# Fitting a nanobody to a BrnT family toxin

A protein surface that mixes charged and nonpolar groups poses a chemical problem: a binder must cover the nonpolar parts while compensating any charges it strips of water. The site on this bacterial BrnT family toxin was such a surface, with lysines in its helical part, arginines among aliphatic residues on its strands, and acidic loop residues.

Target sequence: MNHLTFEWDSAKDASNLMKHGVSFSEAKTVFTDEFARLIADPDHSEDEDRFLLLGTSINSRLLVVCHCIREGEVIRVISARKADKRERKVYEGYRNA

Starting nanobody: QVQLVESGGGLVQAGGSLRLSCAASGSIFSIYDMGWYRQAPGKERELVAAIKSRDGSTYYADSVKGRFTISRDNAKNTVYLQMNSLKPEDTAVYYCAAEDYYTGREYWGQGTQVTVSS

Co-folded model of the target and the binder:
Amino acid sequence: MNHLTFEWDSAKDASNLMKHGVSFSEAKTVFTDEFARLIADPDHSEDEDRFLLLGTSINSRLLVVCHCIREGEVIRVISARKADKRERKVYEGYRNA
Amino acid sequence: QVQLVESGGGLVQAGGSLRLSCAASGSIFSIYDMGWYRQAPGKERELVAAIKSRDGSTYYADSVKGRFTISRDNAKNTVYLQMNSLKPEDTAVYYCAAEDYYTGREYWGQGTQVTVSS
């Protein structure tokens, strides 16, 4: 998918950058990583429509991007953070398989 | 789920101090990154201070650095904001927020008013 539309709350973008060191402008670039992988949704329950995307940003950082998909296939970025060591091992395993 | 109740707001003269508390109930408190936000009339909500669950590291906005201190007490499921040397520009509604580190889901309190008179 090379032509994706993104949206986000500007205040959440600002706080995410301050708390996690990741802007949503960087987070959206993870969606262009051909090796990005949705990591397991631990509880597909009634209160959730969110996905976690594990992949490399344009700045070569491995990130986890929490998002949901809106009507018209718009991706709403909700949060983003750097991957931890376990998540990095998962990503590297997938990429090298 | 987690429910958050803020307390400790009020009216204080410039130069004074207040201590805000945010009591959490419900889910496992220790997995949440906690933060204090504020919103003055006509302005966007801004992050004031945060404390991470995993390593206890803290963040402060430049406007409050050196005057405000965030802390958490996991045994009491409570996060605090000690506000010293208050200025009129600190006047706002202060909100406690919890963020699930892994999923990004946020929970918010109802807010507590802080008013700093000159």
């Amino acid at each position: 998918m090379n032509h994706l539309t993104f949206e986000w709350d500007s205040a959440k973008d600002a706080s995410n950058l301050m708390k996690h060191g990741v802007s949503f402008s960087e987070a959206k670039t993870v969606f262009t990583d051909e090796f990005a992988r949705l990591i397991a949704d631990p509880d597909h329950s009634e209160d959730e429509d969110r996905f976690l995307l594990l992949g490399t940003s344009i700045n070569s950082r491995l990130l986890v991007v929490c998002h949901c998909i809106r009507e018209g296939e718009v991706i709403r970025v909700i949060s983003a953070r750097k991957a931890d060591k376990r998540e990095r091992k998962v990503y590297e395993g997938y990429r090298n398989a | 789920q987690v429910q958050l109740v803020e307390s400790g707001g009020g009216l204080v003269q410039a130069g004074g101090s207040l201590r805000l508390s945010c009591a959490a109930s419900g889910s496992i408190f220790s997995i949440y990154d906690m933060g204090w936000y504020r919103q003055a009339p006509g302005k966007e909500r801004e992050l004031v201070a945060a404390i991470k669950s995993r390593d206890g590291s803290t963040y402060y906005a430049d406007s409050v650095k050196g005057r405000f201190t965030i802390s958490r007490d996991n045994a009491k499921n409570t996060v605090y904001l000690q506000m010293n040397s208050l200025k009129p520009e600190d006047t706002a509604v202060y909100y406690c927020a919890a963020e699930d580190y892994y999923t990004g889901r946020e929970y918010w309190g109802q807010g507590t008013q802080v008013t700093v008179s000159s």

All structures came from modelling, and the effects on binding were computed from them, not measured. Residues are numbered sequentially along each chain, not by an antibody scheme. Every change was made in the binder, and each mutant was compared with the reference, the best design up to that point.

## CDR3 and the target's strands

The CDR3 change p.Arg105Lys was predicted to be neutral and was not kept. Arginine had hydrogen-bonded to the backbone of target Asp47 while lying near the like charge of target Arg50. Lysine instead formed a salt bridge with target Glu46, apparently an even trade.

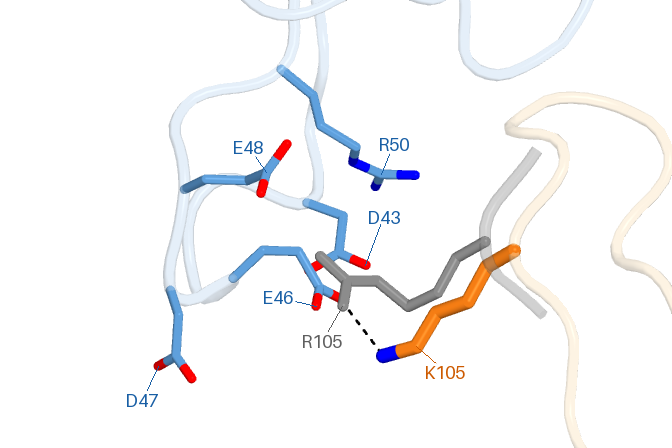
The p.Arg105Lys change near target Glu46, Asp47 and Arg50, with the old side chain gray, the new one orange and target residues blue. The close-ups each come from a single predicted structure, whose polar contacts are dashed; a bond that most other predictions lack is treated as absent in the text.

The mutant combining p.Gly104Met and p.Arg105Tyr ranked far higher and became the reference. Glycine had only grazed the target, whereas methionine lay against its strand residues Val64, Ser79, Ala80 and Arg81. Tyrosine rested on target Arg50, to which binder Thr103 gained a backbone hydrogen bond, although some contacts with target Lys12 were lost. Nonpolar burial and relief of charge repulsion may both have helped, but their shares could not be separated.

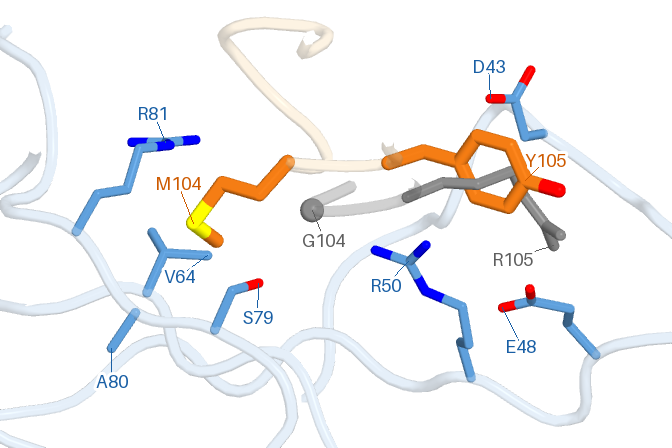
The p.Gly104Met and p.Arg105Tyr changes with target Arg50, Val64, Ser79, Ala80 and Arg81.

Pairing p.Lys52Glu in CDR2 with p.Met104Gly gave a far poorer predicted binder. Lysine had hydrogen-bonded to the backbone of target Lys19, which glutamate's carboxylate would be ill suited to do, and glycine removed the side chain covering the strands. The mutant could not be placed reliably, so its contacts were unknown.

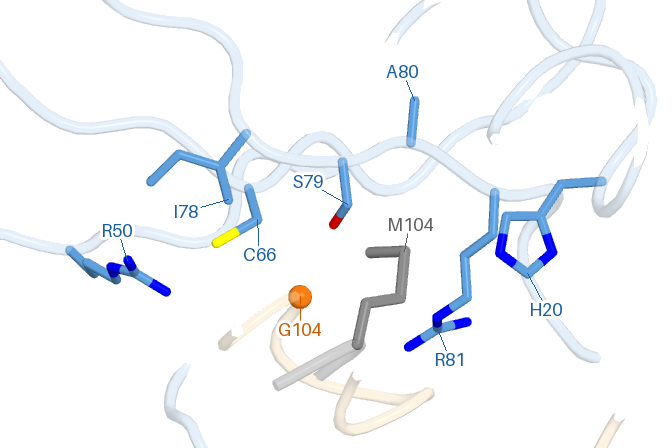
The p.Met104Gly change with target Cys66, Ser79, Ala80 and Arg81.

On its own, p.Met104Asn was predicted to be strongly deleterious. No dependable complex emerged. Asparagine is shorter and more polar than methionine, and probably could not replace its packing around target Val64 and Ala80.

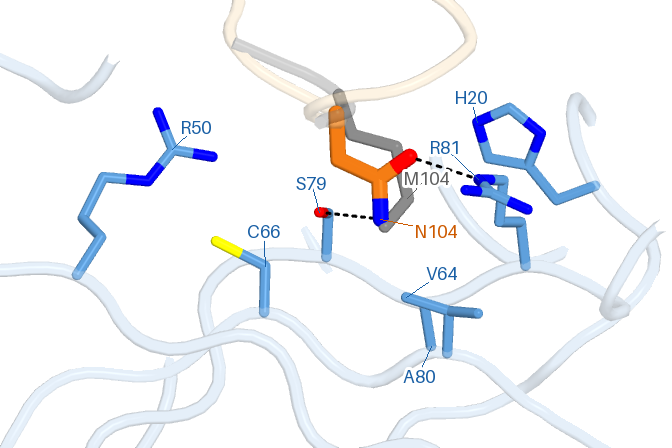
The p.Met104Asn change with target Val64, Ser79, Ala80 and Arg81.

With p.Thr103Ser and p.Met104Asp, the nanobody ranked far lower, and its binding geometry was uncertain. Serine lacks the methyl group of threonine, which had leaned on target Leu52, while aspartate put a charge in place of a nonpolar chain. Either could have contributed.

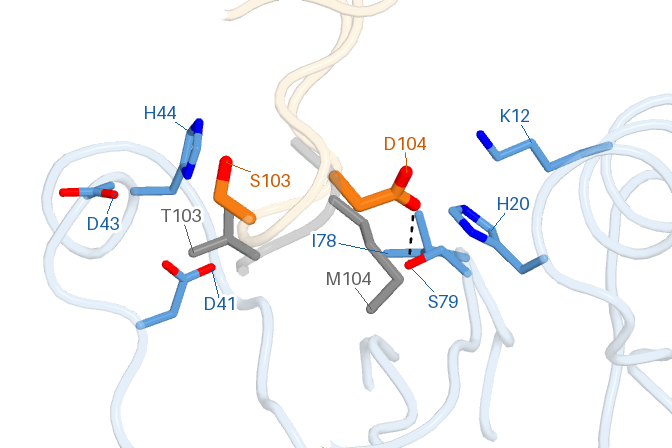
The p.Thr103Ser and p.Met104Asp changes with target Asp41, His44, Ile78 and Ser79.

The mutant carrying p.Tyr102Trp and p.Thr103Val was predicted to bind far worse. The two positions kept their backbone hydrogen bonds to target Arg81 and Arg50, respectively. Tryptophan added contact with target Asp84, and valine touched target Asp41 as well as Leu52. Nonpolar groups beside carboxylates may have been costly, but the contacts did not clearly explain so large a drop.

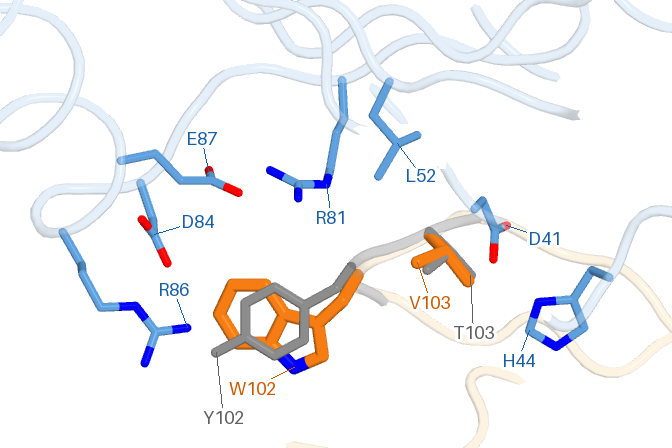
The p.Tyr102Trp and p.Thr103Val changes with target Asp41, Leu52, Arg81 and Asp84.

Introducing p.Tyr101Lys left the ranking about the same, and the reference stood. Both residues made a backbone hydrogen bond to target Arg81, which suggested that the main chain mattered more here than the side chain.

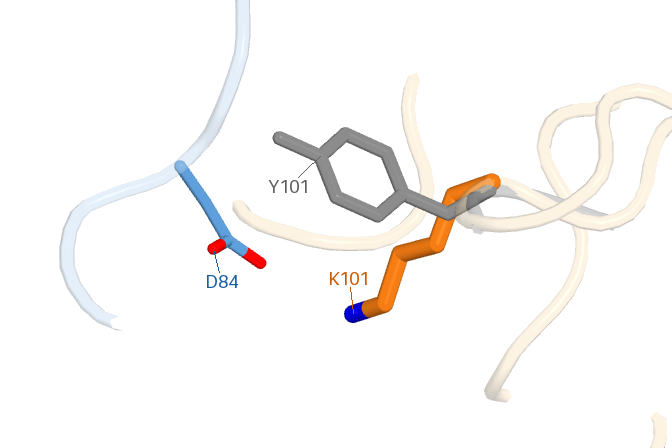
The p.Tyr101Lys change with target Asp84.

Together, p.Thr103Ile and p.Met104Tyr ranked far below the reference, with no trustworthy placement on the toxin. Both added bulk, where threonine had met target Leu52 and methionine had met Val64 and its neighbours. Crowding was plausible, though neither change was tested alone.

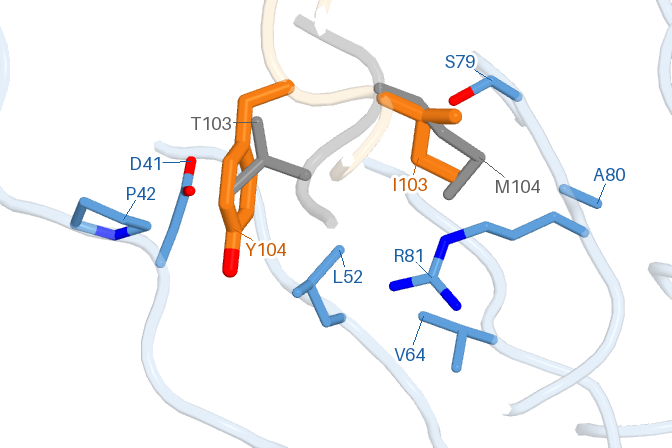
The p.Thr103Ile and p.Met104Tyr changes with target Leu52, Val64, Ala80 and Arg81.

## The helical face and the flanks of CDR3

The combination of p.Tyr59Lys in CDR2 and p.Thr103Lys was predicted to be highly deleterious. In the reference, these positions had lain against target Met18 and Leu52, respectively; the mutant's arrangement was unresolved. Lysine may have suited those nonpolar partners poorly, and at position 103 it could also have repelled target Arg50.

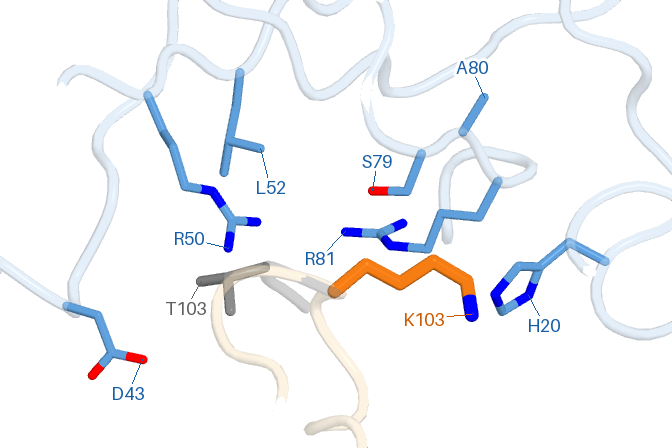
The p.Thr103Lys change, laid onto the earlier design's pose, with target Arg50, Leu52 and Arg81.

The single change p.Tyr105Asp made a poorer predicted binder. The ring's contact with target Arg50 disappeared, and the carboxylate lay near target Asp41 without forming a salt bridge to the arginine. Lost packing and repulsion were the likely costs. With both signs of charge nearby on the target, arginine and aspartate at this position had each met a like charge.

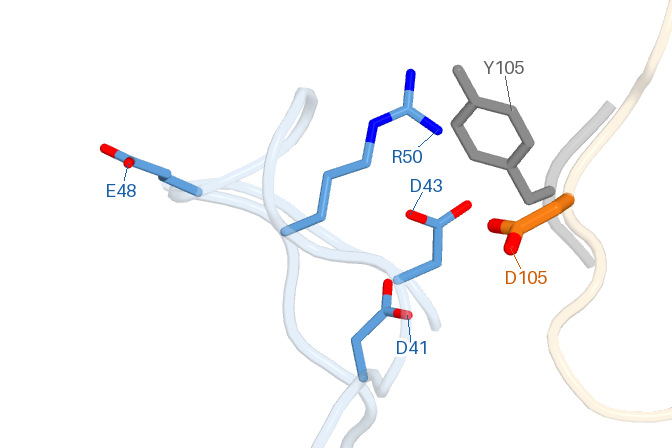
The p.Tyr105Asp change with target Asp41, Asp43, Glu48 and Arg50.

The p.Tyr101Phe mutant ranked about level with the reference and was not adopted. The backbone hydrogen bond to target Arg81 persisted, while binder framework residue Glu44 lost contact with target Ala11. The tyrosine hydroxyl appeared dispensable.

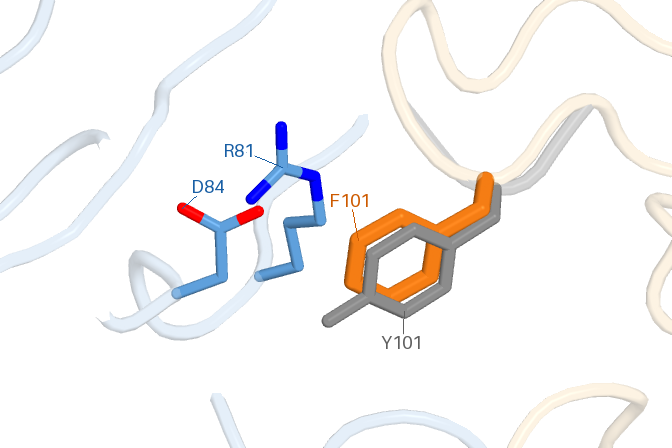
The p.Tyr101Phe change with target Arg81 and Asp84.

When p.Tyr101Glu accompanied p.Glu106Asp, predicted binding was far worse, and no reliable complex was obtained. Binder Glu106 had formed salt bridges with target Lys12 and Lys19, which the shorter aspartate might have struggled to reach. Position 101 had tolerated other residues, but an acid there could also have been responsible.

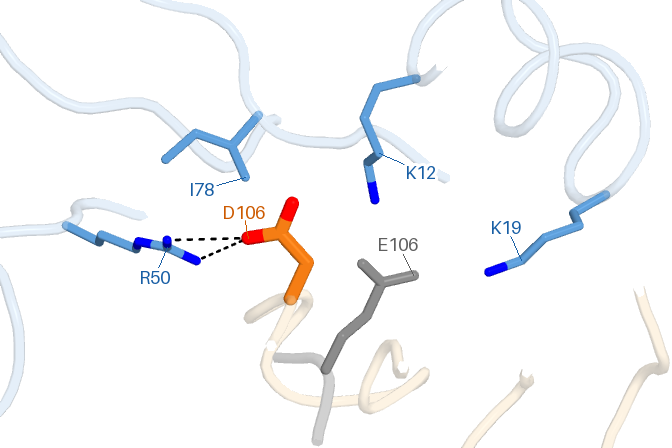
The p.Glu106Asp change with target Lys12 and Lys19.

## The middle of CDR3 and the CDR2 loop

Made alone, p.Met104Asp ranked far lower. The nanobody's position was again uncertain, but burying a carboxylate against target Val64 and Ala80 would be expected to carry a heavy desolvation cost. This change could thus have accounted for the earlier result with p.Thr103Ser.

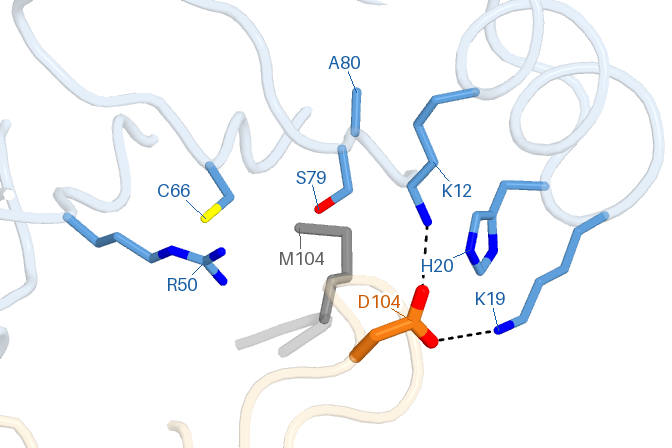
The p.Met104Asp change with target Arg50, Cys66, Ser79 and Ala80.

The mutant with p.Lys52Arg and p.Met104Asp was a far poorer predicted binder and yielded no credible geometry. Arginine preserved the charge of the lysine that had bonded to target Lys19. Because the aspartate alone caused a large drop, little could be inferred about arginine itself.

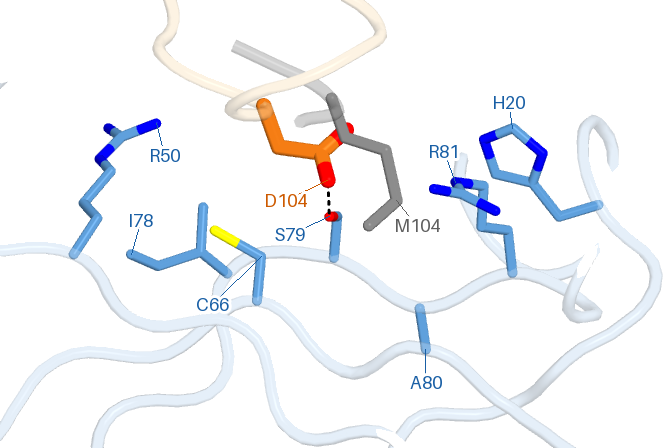
The p.Met104Asp change with target Cys66, Ile78, Ala80 and Arg81.

For p.Tyr102Gln, the predicted effect was neutral, so tyrosine stayed. Glutamine retained the backbone hydrogen bond to target Arg81, an interaction that evidently needed no aromatic ring.

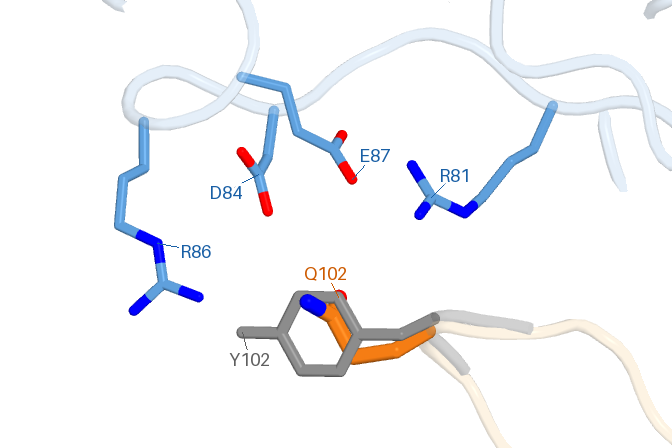
The p.Tyr102Gln change with target Arg81, Asp84, Arg86 and Glu87.

The CDR2 change p.Lys52Gly was predicted to be beneficial and was carried into a new reference. Glycine gave up the hydrogen bond to the backbone of target Lys19, and the nanobody shifted. Binder Asp33 in CDR1 now lay against that lysine, formed a salt bridge with it and hydrogen-bonded to target His20. In the framework, Tyr37 lost its bond to target Lys19, and Glu44 left both target Ala11 and the like-charged Asp9. Removing a long, positive side chain probably allowed better charge pairing across the helical face.

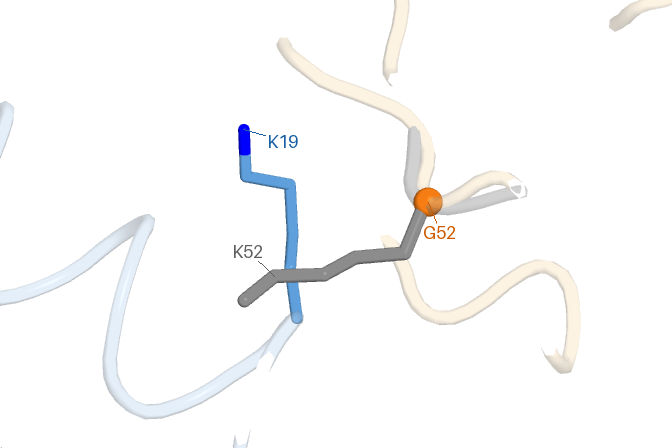
The p.Lys52Gly change with target Lys19, the old binder laid onto the new pose.

Adding p.Ser57Asp in CDR2 and p.Tyr102Gly produced a mutant that ranked far lower. Aspartate settled against target Met18, which serine had only brushed, and glycine kept the backbone bond to target Arg81. However, the salt bridges from binder Asp33 to target Lys19 and from binder Glu99 to target Lys12 vanished, as did the contact of binder Thr103 with target Asp41. Glycine may have loosened CDR3, but its effect was not isolated.

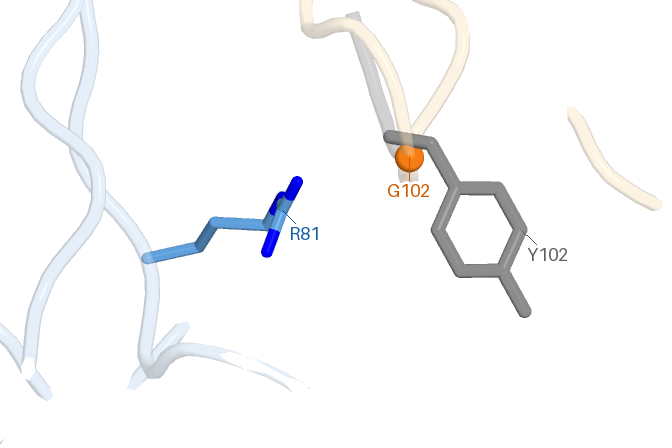
The p.Tyr102Gly change with target Arg81.

## The base of CDR3

With p.Tyr107Ile, the nanobody was predicted to bind far worse. Tyrosine had hydrogen-bonded to target loop residue His44, whereas isoleucine, which has no polar side-chain group, found no consistent partner. Contacts elsewhere rearranged: binder Glu99 gained a salt bridge to target Lys19, for example, while binder Asp33 lost its bond to target His20. The tyrosine may therefore have helped to orient the wider interface.

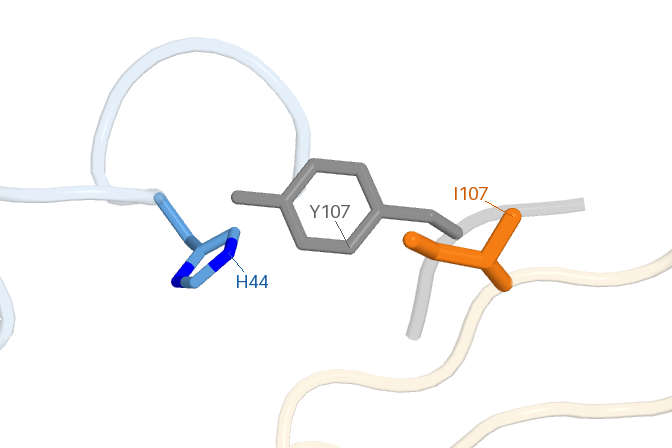
The p.Tyr107Ile change with target His44.

## The whole interface

The best design carried p.Lys52Gly, p.Gly104Met and p.Arg105Tyr. It ranked far higher than the starting nanobody, and its interface was modelled with confidence.

Final sequence: QVQLVESGGGLVQAGGSLRLSCAASGSIFSIYDMGWYRQAPGKERELVAAIGSRDGSTYYADSVKGRFTISRDNAKNTVYLQMNSLKPEDTAVYYCAAEDYYTMYEYWGQGTQVTVSS

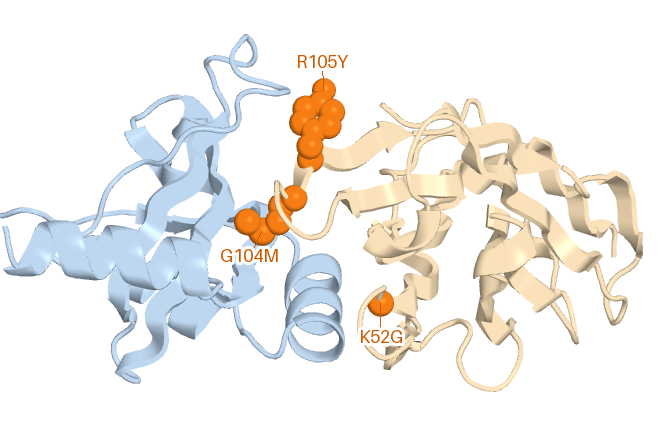
The final complex, with the target pale blue, the binder pale orange and side chains that differ from the start as orange spheres.

Against the target's strands, the predictions favored a flexible, nonpolar methionine at binder position 104, covering Val64, Cys66 and Ser79 to Arg81. They favored tyrosine at 105 against target His44 and Arg50, and a hydrogen-bonding tyrosine at 107. On the helical face, the preferred design paired binder Asp33 with target Lys19 and binder Glu99 and Glu106 with target Lys12, with glycine at 52 apparently making room.

Binder positions 101 to 103 supplied backbone hydrogen bonds. Positions 101 and 102 accepted the single changes tried, whereas Thr103 was replaced only in double mutants, all far lower in rank, so keeping it was the cautious choice. The predictions argued against short polar or acidic residues at 104, aspartate at 105, and exchanging the tyrosine at 107 for isoleucine.